The target is zinc finger SWIM domain-containing protein 7-like isoform X1 from Aphidius gifuensis, possibly a single domain of it.

Target sequence: MNKHNDNPSTSTTIDNIISQEFPDIAKHVLQESAVEFLKQNKFTDSILKKLVDIFGDVFERALKLYETKRVTKIIAFDPVQKGTLKDIYESRWLIEVKGLTGECYTLFPNVNFCSCYSFRYHVLGDQSELTCKHLLAAWLANLDTKKLNINSLTPVQFKNLLHYQVTYIQDESTN

Starting minibinder sequence: MSEEEEREQRKLVEKIKEILEQMGIQIVNFVPPGNREKYREQIEEAYNFLLAEFGEDLPEDMIEELRELYEEIMEEVS

In silico complex, binder last:
Amino acid sequence: MNKHNDNPSTSTTIDNIISQEFPDIAKHVLQESAVEFLKQNKFTDSILKKLVDIFGDVFERALKLYETKRVTKIIAFDPVQKGTLKDIYESRWLIEVKGLTGECYTLFPNVNFCSCYSFRYHVLGDQSELTCKHLLAAWLANLDTKKLNINSLTPVQFKNLLHYQVTYIQDESTN
Amino acid sequence: MSEEEEREQRKLVEKIKEILEQMGIQIVNFVPPGNREKYREQIEEAYNFLLAEFGEDLPEDMIEELRELYEEIMEEVS
Repeated sequence: MNKHNDNPSTSTTIDNIISQEFPDIAKHVLQESAVEFLKQNKFTDSILKKLVDIFGDVFERALKLYETKRVTKIIAFDPVQKGTLKDIYESRWLIEVKGLTGECYTLFPNVNFCSCYSFRYHVLGDQSELTCKHLLAAWLANLDTKKLNINSLTPVQFKNLLHYQVTYIQDESTN
Repeated sequence: MSEEEEREQRKLVEKIKEILEQMGIQIVNFVPPGNREKYREQIEEAYNFLLAEFGEDLPEDMIEELRELYEEIMEEVS
């Protein structure tokens, strides 16, 4: 329990991408959506409509990544901590999202930041979008883990992931 | 403190620096100065995560090096 006030529920995972910089209405819709998903074990039409109202086309593009299982949660296996699921699950993970054109984007816990084109130009630049499709797809897949690939690595393998290319400034022909 | 272990620690430090620097560069390049404060929290979260998960075995001088870089980036993003 490294968060002190948590139980080992999916609500901690859901909070990992919620940004303090989001408008209160968007934060409330995300939280409501998570609660309803846990009750219904699906995204109801009402929830989908609210999410589209908040995130627009970005949400629909995130759904495509989520539905086609483009989101992988990479966890570090730690033999010392194998006795508690909560400690293993919570403390050592990254998310990798593979775009439809093959690019991979690494997302960190609790960080609403992505190196993709849409995040640079539409989240940071003109601020027309609250987040990108990769961060939203990660949120969807962490809420509905049937759509989440899990990749378990040793601690050494996990540290080697940082040598994977996270910094990305490429040809603007990609979206 | 073997030479091989120190080389691996140095590689890790340089990668953490690259990640934080790229976040700062993108914010400076794409976010108008009046709007940058809301993204500084994202750099802080990344810094805290990287130190918590990867900094445990780093010597104090390398942790200090990361902290100094973090403070420089936060100043540039201000």

All structures and changes in binding described here are computed, not measured.

The first step is K15N/F30V. Modelled with the target, this variant is seemingly a far weaker binder and finds no reliable position. In the starting design, binder Lys15 lies against target Leu162 and His163, and binder Phe30 against target Arg120, Tyr121 and Leu124. Both substitutions shorten a side chain in the first helix, probably removing packing surface, though their effects cannot be separated.

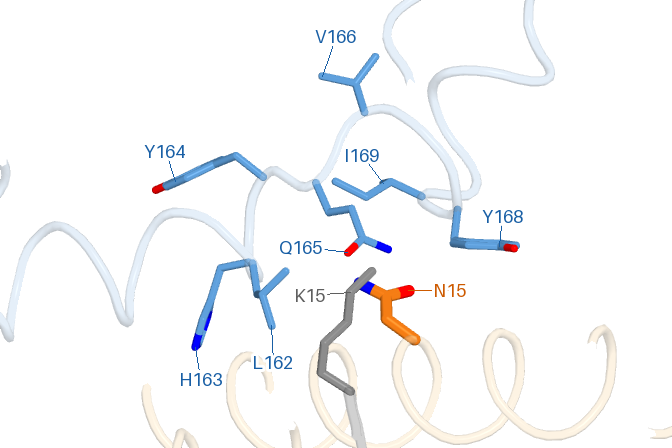
K15N near target Leu162 and His163, with the old side chain in gray, the new one in orange and target residues in blue. Throughout, dashed lines are the polar contacts of just the one model drawn; the description keeps to bonds found in a majority of the models.

After M23F, the binder is predicted to hold the target far more loosely than the running best, still the starting design. Binder Met23 rests on target Phe113. Phenylalanine is also hydrophobic, but the complex becomes too uncertain to assign contacts. A rigid ring may not fit where a flexible chain does.

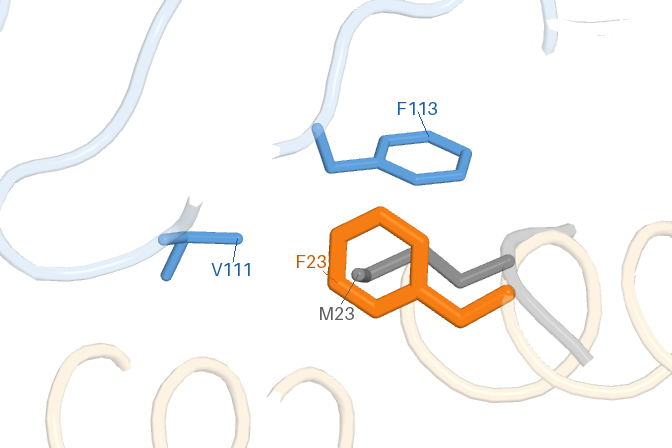
M23F beside target Val111 and Phe113.

For Y39Q/Q42I/F49V, predicted affinity is severely compromised, with no dependable docking. In the binder's second helix, Tyr39 and Gln42 hydrogen-bond to the backbone of target Val123 and Asn112, respectively, while Phe49 packs against target Leu94, Phe108 and Pro109. Isoleucine has no side-chain hydrogen-bonding group, and valine covers less surface than phenylalanine, so several losses may add up.

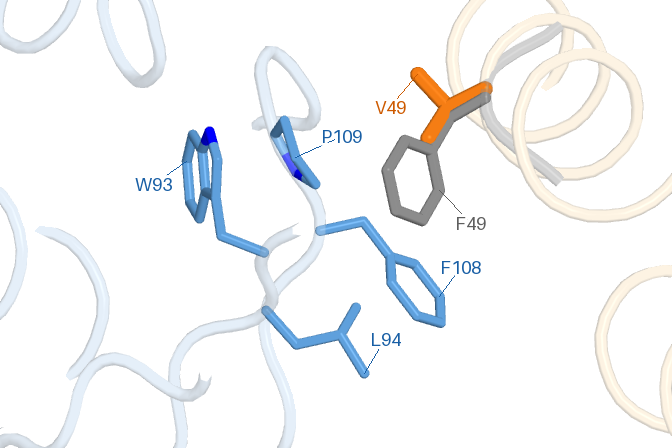
F49V near target Leu94, Phe108 and Pro109, with the variant overlaid on the earlier design's pose.

Compared with the running best, M23L/E53K is predicted to be much weaker, and its placement is unresolved. Binder Glu53 forms a salt bridge with target Arg92, which lysine would turn into a repulsion. Branched leucine at position 23 may also fit poorly against target Phe113.

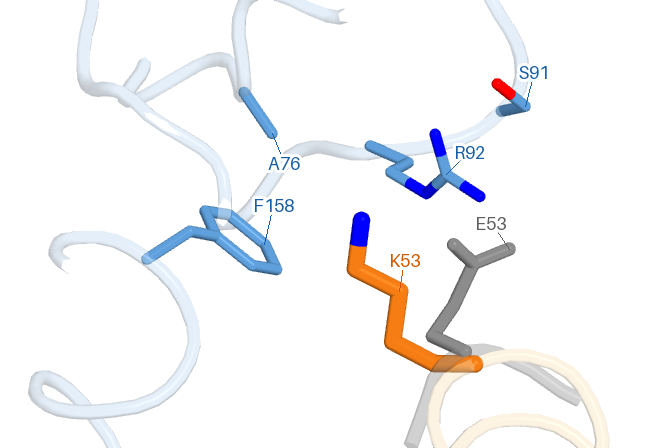
E53K near target Arg92 and Phe158, with the variant superimposed on the earlier design's pose.

The modelled E18G/M23R/E41K variant appears to bind far more weakly and has no trustworthy arrangement on the target. Lysine at binder position 41 should relieve a like-charge pairing with target Glu21. However, Arg23 brings a charge to the hydrophobic contact with target Phe113, and glycine may destabilize the first helix, even though binder Glu18 has no lasting target contact.

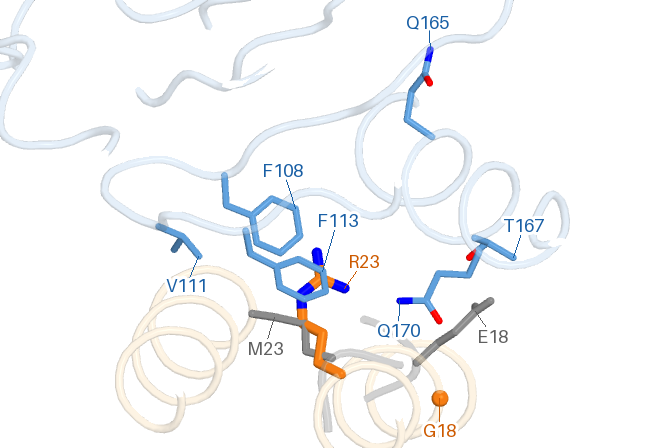
M23R and E18G with target residues including Phe108, Val111, Phe113 and Thr167.

With L50R/E53D/E56S, the predicted grip is much looser than that of the running best, and no clear complex emerges. Binder Leu50 only grazes target Phe108 and Leu162, but these are unpromising neighbours for arginine. Asp53 keeps its charge yet may be too short to reach target Arg92. Binder Glu56, in a loop, has no regular partner to lose.

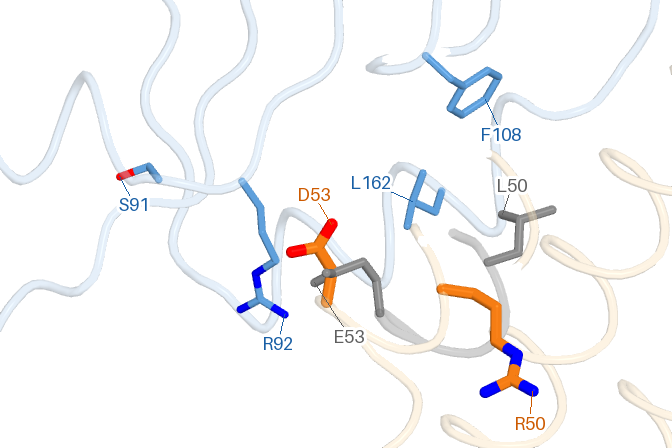
E53D and L50R near target Arg92, Phe108 and Leu162.

Predicted affinity for I19V/P32K falls sharply, again without a reliable docking. Valine trims a carbon from binder Ile19, which contacts target Phe108. Binder Pro32 makes no persistent contact, though replacing it could alter its loop. These contacts do little to explain so large a drop.

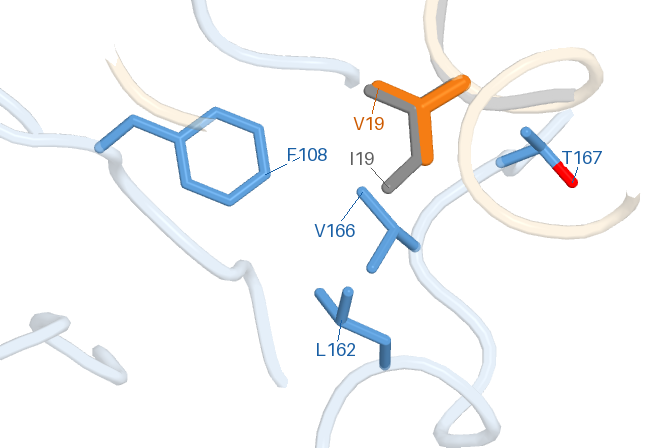
I19V near target Phe108 and Leu162, with the variant laid over the earlier design's pose.

Against the running best, N35Q/K38E/F54L is computed to be weaker. Binder Gln35 gains a hydrogen bond to target Gln127, but position 38 loses its own and now sets a negative charge beside target Glu21. Binder Leu54 keeps target Leu162 while releasing Phe158 and Lys159. The binder shifts, and its Ile19 and Ile27 leave target Phe108 and Phe113. The charge reversal is a plausible cause, but it is not tested alone.

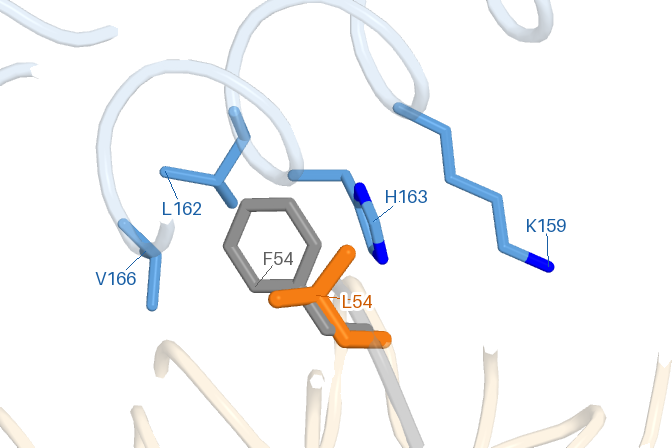
F54L near target Lys159 and Leu162, with the old binder overlaid on the new pose.

In the model, the A46L variant is seemingly a far stronger binder, and it becomes the running best. Binder Ala46, in the second helix, scarcely reaches target Phe108 and Val111, whereas leucine packs against both. Binder Met23 also gains contact with Val111, although Ile27 loses target Phe113. This lone substitution probably fills an underpacked hydrophobic space.

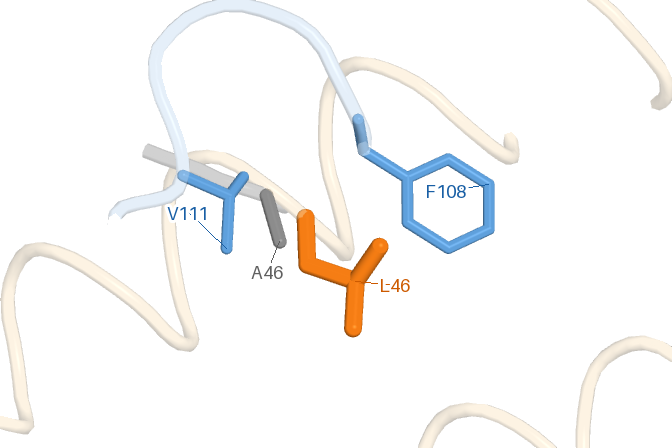
A46L beside target Phe108 and Val111.

After I19S/Q26W/V31L, the binder is expected to hold on more loosely than the running best. Binder Trp26 adds target Ser115 and Leu124 to its contacts with Phe113 and Arg120, and Leu31 stays on target Leu124. Small, polar Ser19, however, gives up isoleucine's packing against target Phe108 and Leu162 and only brushes Val166. That loss may outweigh the tryptophan's extra coverage.

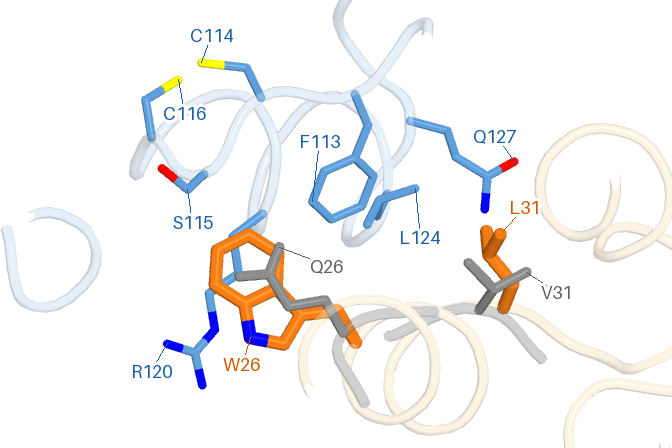
Q26W and V31L near target Phe113, Ser115, Arg120 and Leu124.

Predicted affinity for V31A/F54L is improved, and both substitutions are carried forward. Binder Ala31 still reaches target Leu124, and Leu54 retains target Lys159 and Leu162 while losing Phe158. The first helix moves off Leu162, and binder Glu8 and Lys15 gain hydrogen bonds to target Tyr164 and the Val166 backbone. Smaller side chains may let the binder settle differently. F54L also appears in a variant predicted to be weaker, so its effect depends on context or is outweighed by other substitutions.

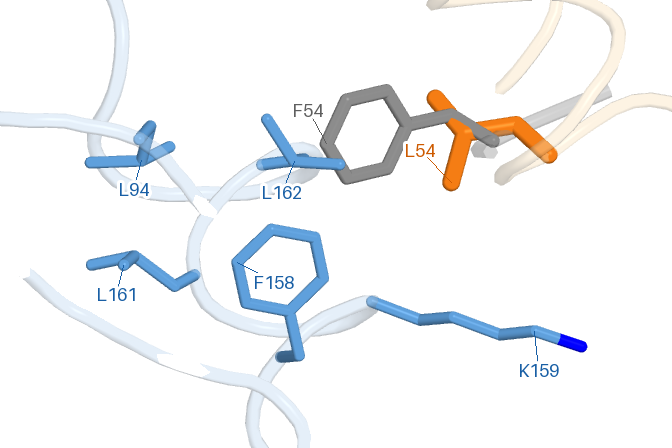
F54L among target Phe158, Lys159 and Leu162.

P32G and the running best are about equivalent in predicted binding, and the substitution is not kept. Binder Pro32 here only skims target Leu124, Gly125 and Gln127, and glycine makes no consistent contact. A few contacts elsewhere disappear, including binder Phe30 with target Leu124, but this loop position seems to contribute little.

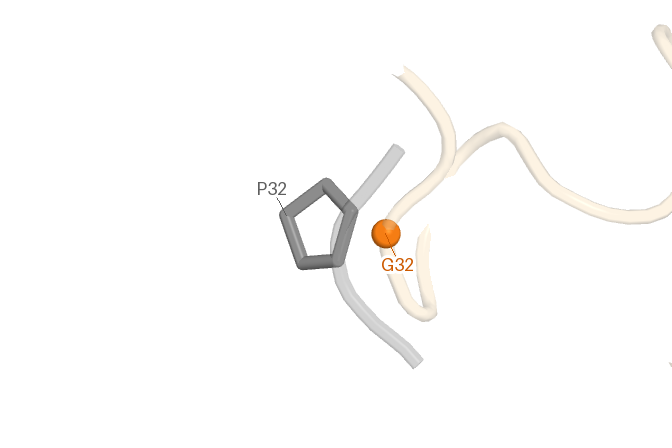
P32G with the old binder overlaid on the new pose and no target residue near enough to be drawn.

Modelled in the complex, L12R/E45S/L46R looks like a weaker binder. Binder Arg12 keeps the contact with target His163, but Ser45 largely loses target Asn110. Binder Arg46 retains target Phe108 and loses Tyr168, and the salt bridge from binder Asp57 to target Lys159 disappears. A charge in the hydrophobic site at position 46 is a likely contributor.

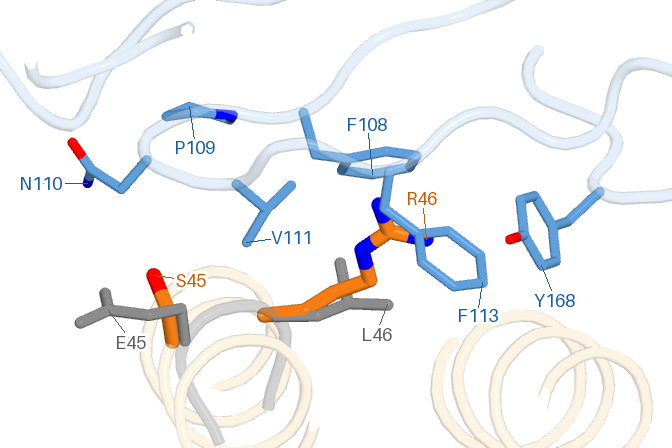
L46R and E45S near target Phe108, Asn110 and Tyr168.

After E45D, the binder is predicted to hold about as tightly as the running best, which stays unchanged. The shorter acid still lies against target Asn110, so exact length seems unimportant here. Binder Asn35 loses its hydrogen bond to target Gln127, and Leu46 its contact with target Tyr168, at no clear cost.

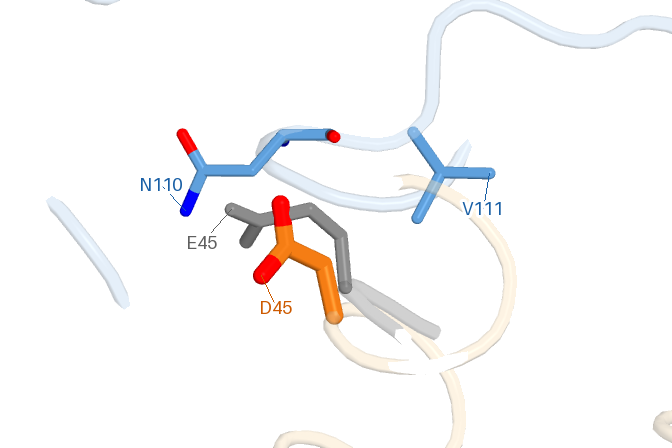
E45D beside target Asn110 and Val111.

For I19L/Q26I/N35Q, predicted affinity is improved, and all three substitutions are kept. Binder position 19 trades target Phe108 and Tyr168 for Val166 and Thr167. Binder Ile26 adds target Ser115 and Ile169 to Phe113 and Arg120, while Gln35 touches target Gln127 without the hydrogen bond that Asn35 makes. Binder Gln22 gains hydrogen bonds to target Thr167 and the Tyr168 backbone. Closer engagement of this target loop may explain the gain, though no substitution can be credited alone.

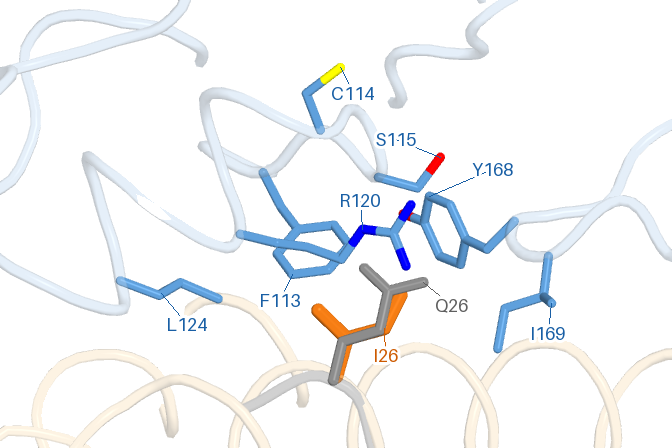
Q26I near target Phe113, Ser115, Arg120 and Ile169.

The best design overall is I19L/Q26I/V31A/N35Q/A46L/F54L. It has a confidently modelled interface and is predicted to bind far better than the starting design.

Its sequence is: MSEEEEREQRKLVEKIKELLEQMGIIIVNFAPPGQREKYREQIEELYNFLLAELGEDLPEDMIEELRELYEEIMEEVS

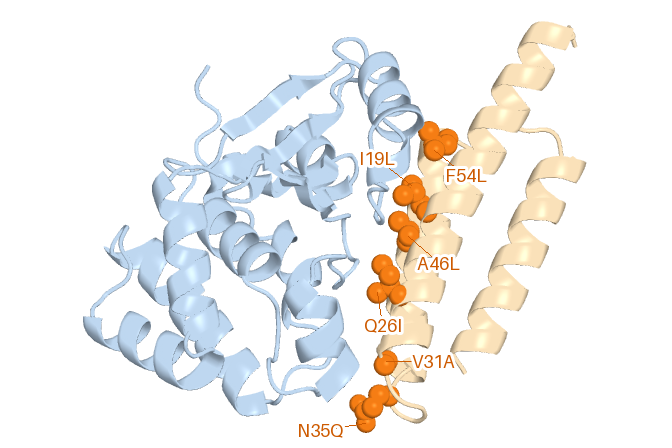
The whole final complex, with the target in pale blue, the binder in pale orange and side chains that differ from the start as orange spheres.

The predictions favor a binder that covers the target's hydrophobic surface with well-fitted nonpolar side chains. The clearest evidence is for leucine at binder position 46, against target Phe108, and for methionine rather than phenylalanine at 23, against target Phe113. Around these, the best design uses aliphatic residues at 19, 26, 27 and 54, Phe30 against target Arg120, Tyr121 and Leu124, and Phe49 against target Phe108, Pro109, Phe158 and Leu162. Its polar anchors include binder Lys15, Gln22 and Gln42, which bond to target backbone, and Glu53, paired with target Arg92.

Binder position 32 tolerates glycine, and 45 tolerates aspartate. On the less certain evidence of combined substitutions, the predictions disfavor charges at 23, 46 and 50, smaller side chains at 15, 19, 30 and 49, an acid at 38 beside target Glu21, and shortening or reversing the charge of Glu53.